# Designing a minibinder against CorC

The target was the putative Mg2+ and Co2+ transporter CorC from Eubacteriales, possibly a single domain of it.

Target sequence: MSAYSFIATDYEIQEVHNSKEKIITVQEAIKLGLKAHEFMPWENMNPNDKISFFEKEDDLYELVITKGTEYERNVRWYTDKPFIYSVNFKYTELRAKQLLEYIKENLIKGYQLEIWSIWLDDRQNIKPTICNYEQVSIDNLKQMYDWNDEKHVTHGCIIIKR

Starting binder: LDDLNNRVLPRAGGISLQFYRDMRDVVLETEKEVLKKGKEVKIDLEKLRRRFSEKLKEFGMSDKKIEIFVKNAYKVIKKRLKEYLKEKKKEEKQ

The predicted pose of the binder on its target:
């Protein structure tokens, strides 16, 4: 089935919207010379309708963090934290740096943050890696998210304490 | 499917990547089913409509726009599959 990643916390944290998504009107898109998606031609849309524009197709895979989960049952096998945020991106070092910066900006002194990567169909006994705020690094995220890394783990948890 | 203009997406109610993945999955599943038959492109428009309608409503698209989306998707998919099968037959004869 599929890998799923989430953050679990005792307090609310900020969502992250795709930083490369540009929301513009059909009128603006036409002025820019953009072609419509083949499934929704401009003649079938109003000039004030909104579309999402990406300068590169890979920009679709930028870091997104959203409150909630459609996999509540699976999540609750691993954590009882009240707030769950789904994490979606395609691994690159730059996107991992964005995630690390996000963690450091949203982790409050005296609190902790859990980061999970699991397979939805395969319940495992996961032993968390516990890091201080100062210890967490790109290497931790690389092992969790980069399928090409020799040390990549299929199920992982990092608990980051500040 | 990667040849479509995925840099410009119809407004999806939240997460463009999830909308793109859902759209891609329905198209790929439809193409896989048609290719099992081998020689002729046939697309079950009602099945495609049902799958897309469920997803597009979750993203806040109106019924009118869903109908347009589905009709255009059907035309594009059918044309591509016919061209693919035509090229495959040409290669087999050579």
């Amino acid at each position: 089935m599929s890998a799923y990643s989430f953050i679990a916390t005792d307090y609310e944290i900020q969502e992250v919207h795709n930083s490369k998504e540009k929301i513009i009107t059909v009128q603006e898109a036409i002025k820019l010379g953009l072609k419509a998606h083949e499934f929704m031609p401009w003649e079938n849309m109003n000039p004030n309708d909104k579309i999402s524009f990406f300068e590169k197709e890979d920009d679709l895979y930028e870091l997104v963090i959203t409150k909630g989960t459609e996999y509540e049952r699976n999540v609750r096998w691993y954590t009882d934290k009240p707030f769950i945020y789904s994490v979606n991106f395609k691994y690159t070092e730059l996107r991992a740096k964005q995630l690390l910066e996000y963690i450091k900006e949203n982790l409050i002194k005296g609190y902790q943050l859990e980061i999970w990567s699991i397979w939805l169909d395969d319940r495992q006994n996961i032993k968390p890696t516990i890091c201080n705020y100062e210890q967490v690094s790109i290497d931790n995220l690389k092992q969790m998210y980069d399928w090409n890394d020799e040390k990549h783990v299929t199920h992982g948890c990092i608990i980051i304490k500040r | 499917l990667d040849d479509l203009n995925n840099r410009v997406l119809p407004r999806a109610g939240g997460i463009s990547l999830q909308f793109y993945r859902d759209m891609r999955d329905v198209v790929l599943e439809t193409e896989k089913e048609v290719l099992k038959k081998g020689k002729e492109v046939k697309i079950d428009l009602e099945k495609l409509r049902r799958r897309f309608s469920e997803k597009l409503k979750e993203f806040g698209m109106s019924d009118k726009k869903i109908e347009i989306f589905v009709k255009n998707a059907y035309k594009v998919i059918k044309k591509r599959l016919k061209e693919y099968l035509k090229e495959k037959k040409k290669e087999e004869k050579q």

All structures and binding outcomes described here were computed rather than measured.

## The binder's loop and helix 3

The first variant was R11M/F69Y. Loop residue R11 had formed a salt bridge with target E21 and touched target K50, while F69 in helix 3 lay against target F39 and M40. The pair was favored by the calculation and became the template, the design on which later variants were built. M11 hydrogen-bonded through its backbone to target S52, Y69 reached target H37, and binder A12 met target I23 and I51. Closer loop packing may have outweighed the lost salt bridge.

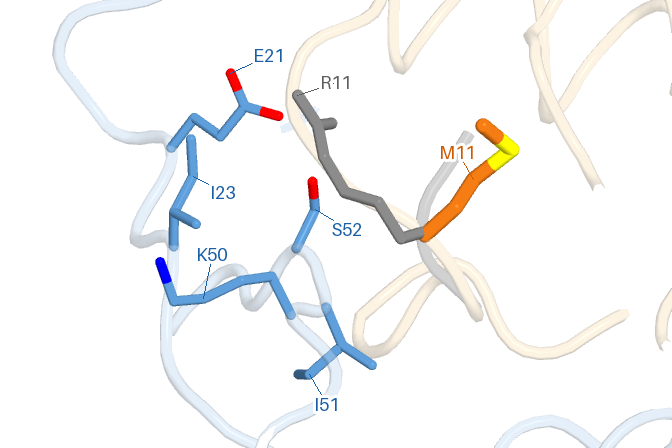
R11M near target E21, K50 and S52, with the old side chain gray, the new one orange and target residues blue. Each close-up shows one of several predicted models, with close polar atoms joined by dashes; the text goes by what most predictions agree on, which may be fewer bonds.

Y69Q/A73M changed two helix 3 residues that touched target F39, with Y69 also covering target H37 and M40. It was predicted to be strongly deleterious. No reliable binding pose emerged, so no contacts could explain the result.

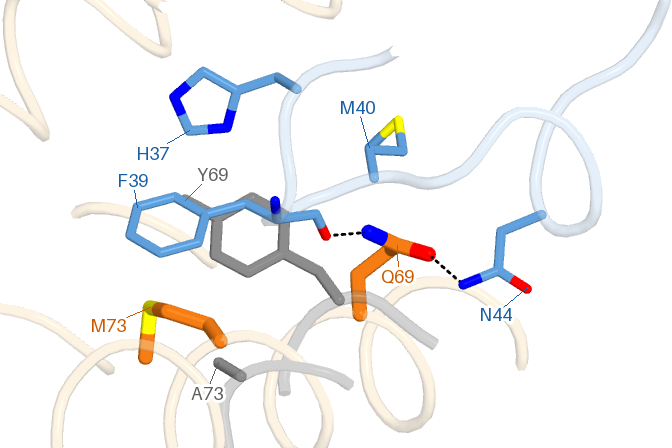
Y69Q/A73M beside target H37, F39 and M40.

In A12P/I15D, both sites lay in the loop: A12 rested on target I23, K50 and I51, and I15 on target T66. This combination was predicted to be beneficial and became the template. P12 kept the alanine's partners and may have stiffened the loop. D15 touched target V64 and hydrogen-bonded to target N88, whose amide suits a polar partner. Binder Q18 also bonded to N88, and binder K55 formed a salt bridge with target E70.

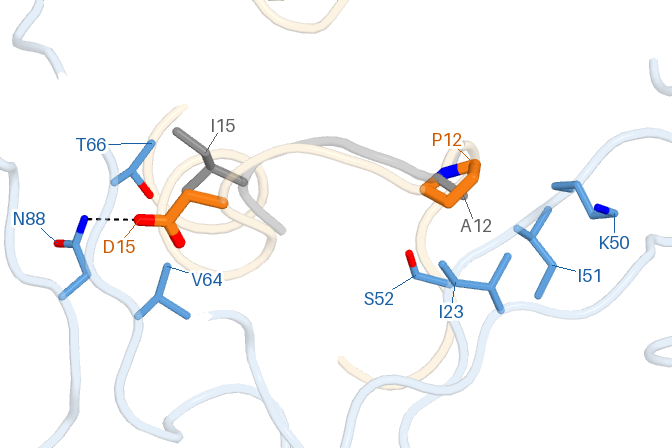
A12P/I15D with target I23, K50, I51, V64 and N88.

## Around target F54 and F39

Next came R7A/V76K. R7 had paired backbones with target F54, bonded to the backbone of target E55 and touched target K56 and E57; V76 lay on target F39. The calculation strongly disfavored this variant. A7 retained the backbone pairing but lost the arginine's other bonds, while K76 stayed on F39 and bonded to the backbone of target E38. Losing the arginine's hold on an acidic stretch was one plausible cost.

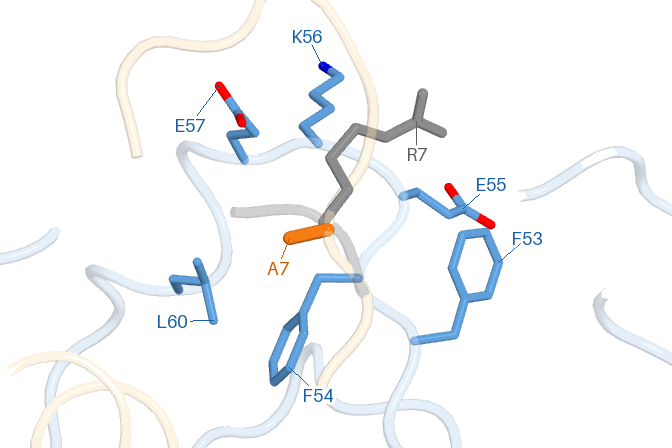
R7A beside target F54, E55, K56 and E57.

R7K/P10A altered the same arginine along with P10, which sat against target H37 and M40. The mutations were predicted to be very harmful, and the binder could not be placed with confidence. Lysine preserves charge but offers fewer hydrogen bonds, and alanine loosens the backbone, so either might have contributed.

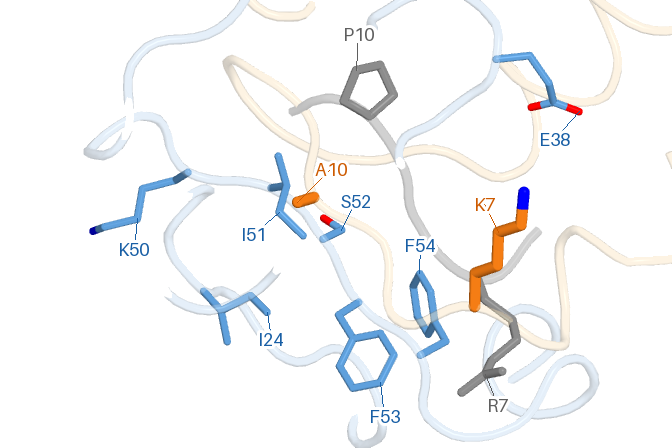
R7K/P10A laid onto the template's pose, near target E38, S52 and F54.

E58H/A73F replaced a helix 2 glutamate near the like-charged target E70 and the alanine facing target F39. The prediction was deleterious. H58 made no consistent contact, and although F73 still touched F39, binder V27 no longer did. A large ring may have crowded this spot, outweighing any relief of repulsion.

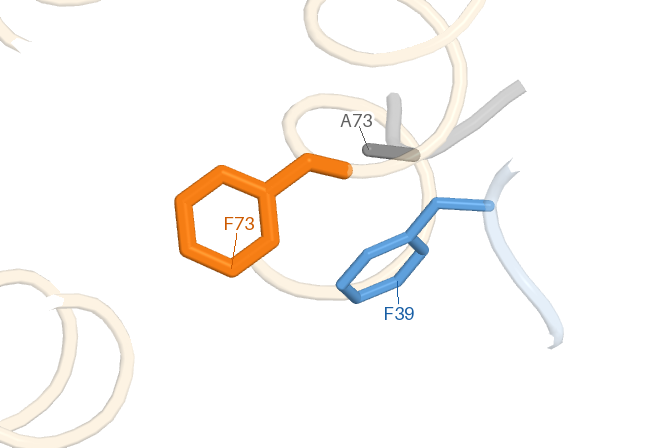
A73F against target F39.

## The target strand at S52

In L9F/K65E, L9 had paired backbones with target S52 and touched target F54, while helix 3 residue K65 had contacted target M40 and formed a salt bridge with target D49. The variant was predicted to be neutral, and the template stayed. F9 kept the leucine's contacts and added target L60, whereas E65 lost the salt bridge. A gain and a loss may have cancelled.

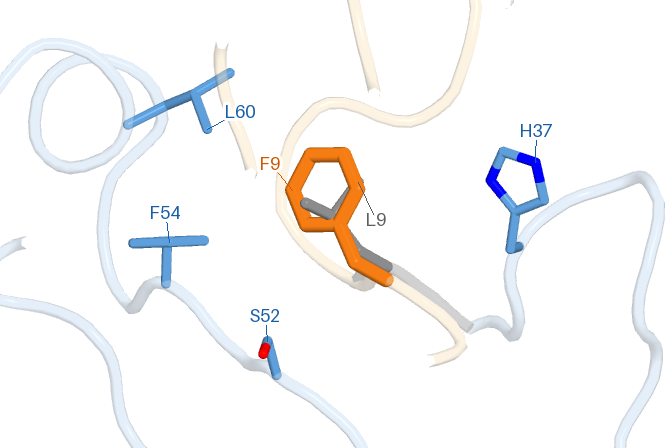
L9F with target S52, F54 and L60.

L9I/S16P combined another mutation of that leucine with one at the start of helix 1, where S16 bonded to target E21 and touched target F54. Predicted to be helpful, it became the template. I9 kept the backbone pairing but left F54, P16 lay on both F54 and target L60, and binder Y69 gained a hydrogen bond to target H37. Isoleucine suits extended backbones and proline suits a helix's first turn, so both may have steadied the bound shape.

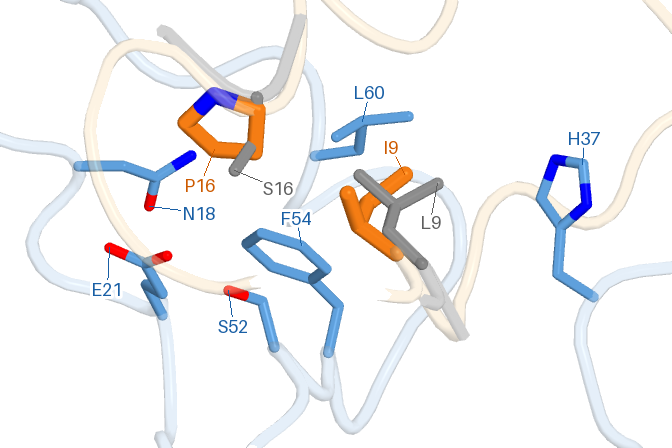
L9I/S16P near target E21, S52, F54 and L60.

## The target loop from L34 to M40

N6Y/Y69W enlarged N6, which touched target E57, and Y69, which bonded to target H37 and covered target F39 and M40. It was disfavored by the calculation. Y6 added target L60, and W69 kept the packing but lost the hydrogen bond. Tryptophan may have lacked a polar group in the right place.

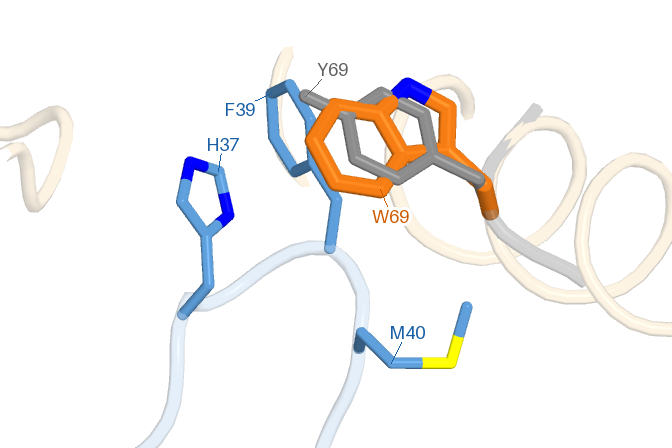
Y69W beside target H37, F39 and M40.

V8N/Q18D changed a loop valine resting on target L34 and the helix 1 glutamine bonded to target N88. The predicted effect was severely deleterious. N8 bonded to the backbone of target K35 and touched target I51, but binder N5 lost its bonds to target A36 and E38. The shorter D18 scarcely reached N88. Hydrogen bonding thus appeared to suffer at two separate sites.

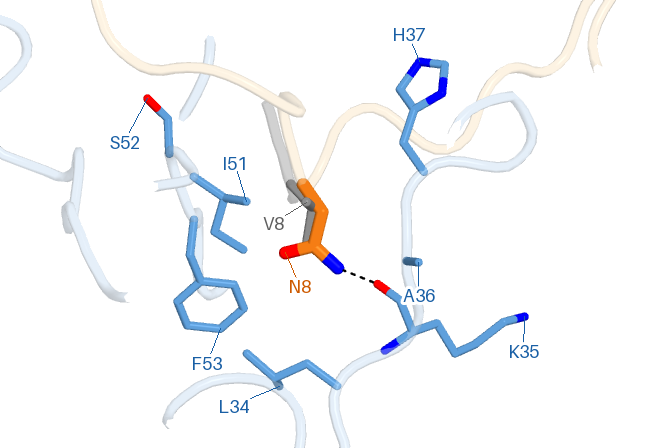
V8N among target L34, K35, A36 and I51.

## Helix 1 and the loop before it

L17K/R21M concerned helix 1, where L17 lay against target L60, Y61, N88 and F89, and R21 bonded to N88 and the backbone of F89. This pair was predicted to be harmful. K17 retained only L60 and Y61, M21 had no lasting contact, and binder Q18 lost its bond to N88. Lysine probably suited the largely nonpolar patch poorly, and methionine could not replace arginine's hydrogen bonds.

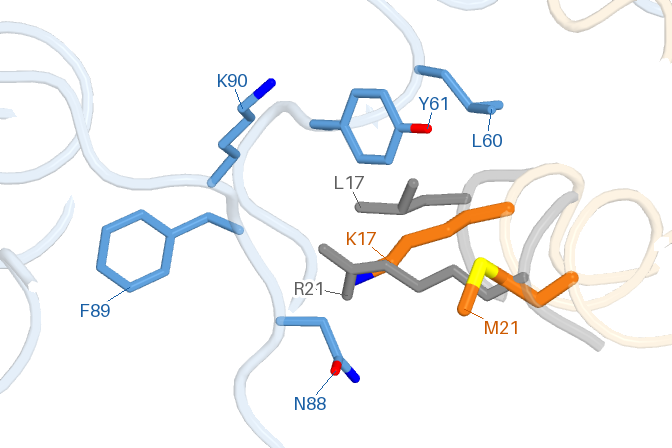
L17K/R21M with target L60, Y61, N88 and F89.

In N5E/I9V, N5 had made hydrogen bonds with target K35, A36 and E38, and I9 had paired with target S52. The calculation disfavored the mutations. V9 preserved the pairing, but E5 lost all those bonds and only grazed target E57. Glutamate lacks asparagine's side-chain donor and may also have been repelled by nearby acids.

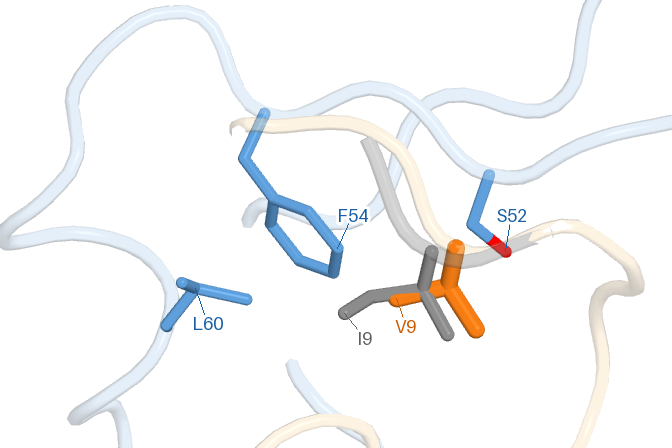
I9V near target S52, F54 and L60.

R7Y/P16S replaced the arginine bonded to the backbones of target F54 and E55, and the proline on target F54 and L60. It was predicted to be deleterious. Y7 kept the backbone pairing and bonded to target H37 but lost the arginine's other bonds; S16 regained target E21 and left L60. Binder N5 lost its bonds to target K35 and A36, suggesting that the loop had shifted.

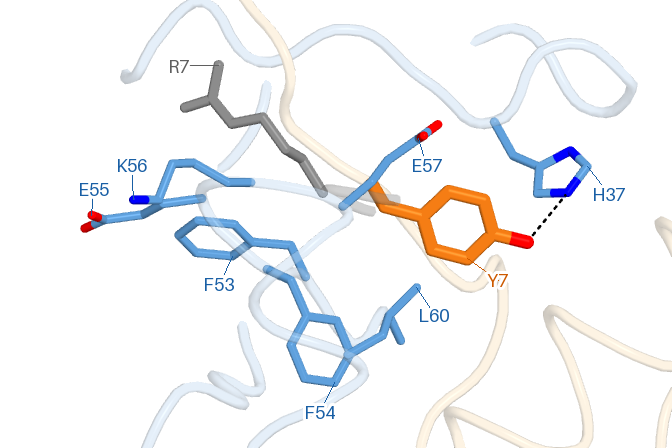
R7Y with target H37, F54, E55, E57 and L60.

## The H37 and F54 surfaces

D25Y/Y69Q exchanged a helix 1 aspartate bonded to target S2 and the tyrosine spanning target H37, F39 and M40. The outcome was predicted to be harmful. Y25 only brushed the target's N-terminus, while Q69 kept F39 and M40 but lost H37. Either missing hydrogen bond could have mattered, as could the absent ring.

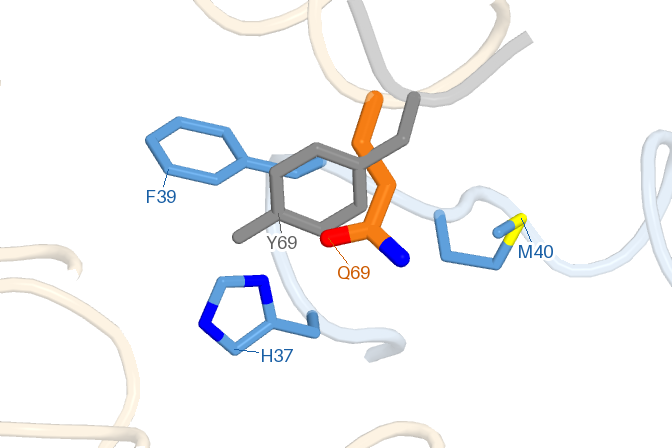
Y69Q beside target H37, F39 and M40.

R7Y/Y69F removed the arginine's side-chain grip on target F54 and E55 and the hydroxyl of the tyrosine bonded to target H37. This variant was disfavored by the calculation. Y7 kept the backbone pairing, and F69 packed like tyrosine without its hydrogen bond. Binder N5 also lost its bonds, so the aromatic rings seemingly could not make up for the missing polar contacts.

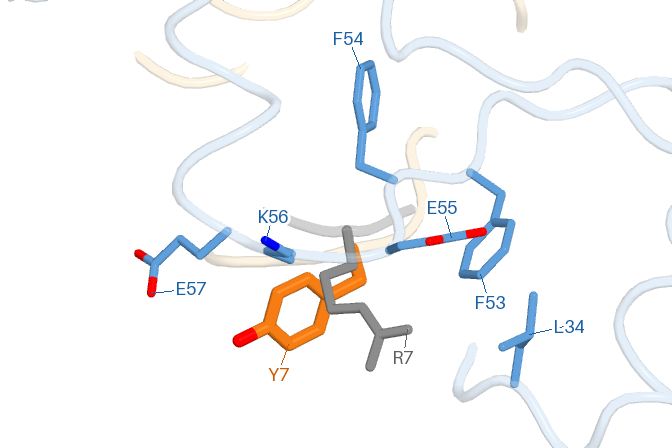
R7Y near target F54, E55 and E57.

P16Y/A73G changed the proline on target F54 and L60 and the alanine on target F39. The pair was predicted to be highly deleterious. Y16 retained both partners, but G73 barely reached F39, and binder N5 lost bonds to target A36 and E38. Losing proline's rigidity and putting glycine in a helix may both have loosened the binder.

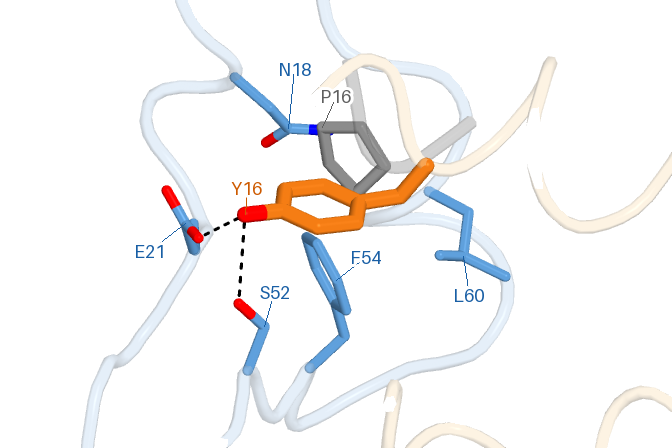
P16Y with target F54 and L60.

## What the target wants from a binder

The best design carried L9I/R11M/A12P/I15D/S16P/F69Y. It was strongly favored over the starting binder by the calculation, with a confidently predicted interface.

Final binder: LDDLNNRVIPMPGGDPLQFYRDMRDVVLETEKEVLKKGKEVKIDLEKLRRRFSEKLKEFGMSDKKIEIYVKNAYKVIKKRLKEYLKEKKKEEKQ

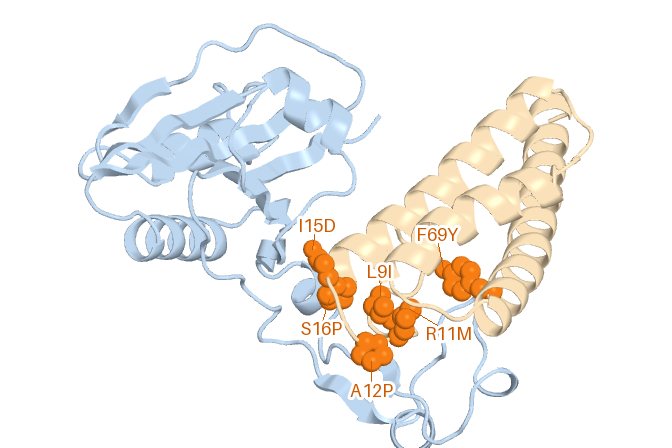
The final complex, with the target pale blue, the binder pale orange and side chains differing from the start as orange spheres.

Because mutations came in pairs, individual preferences remained inferences. The predictions favored an extended binder loop pairing its backbone with target S52 and F54 through positions 9 and 7. They favored asparagine at 5 and arginine at 7 for hydrogen bonds, nonpolar residues at 8 and 9, and prolines at 10, 12 and 16. Binder L17 suited the nonpolar patch at target L60, Y61 and F89, while binder D15, Q18 and R21 supplied polar partners for target N88.

In helix 3, the predictions favored tyrosine at 69, combining packing on target F39 and M40 with a bond to target H37, and small nonpolar residues at 73 and 76. The changes to avoid, as modelled, were replacing binder R7 or Y69, putting bulk or glycine at 73, introducing charge at 5, 17 or 76, and removing the hydrogen bonds around target N88.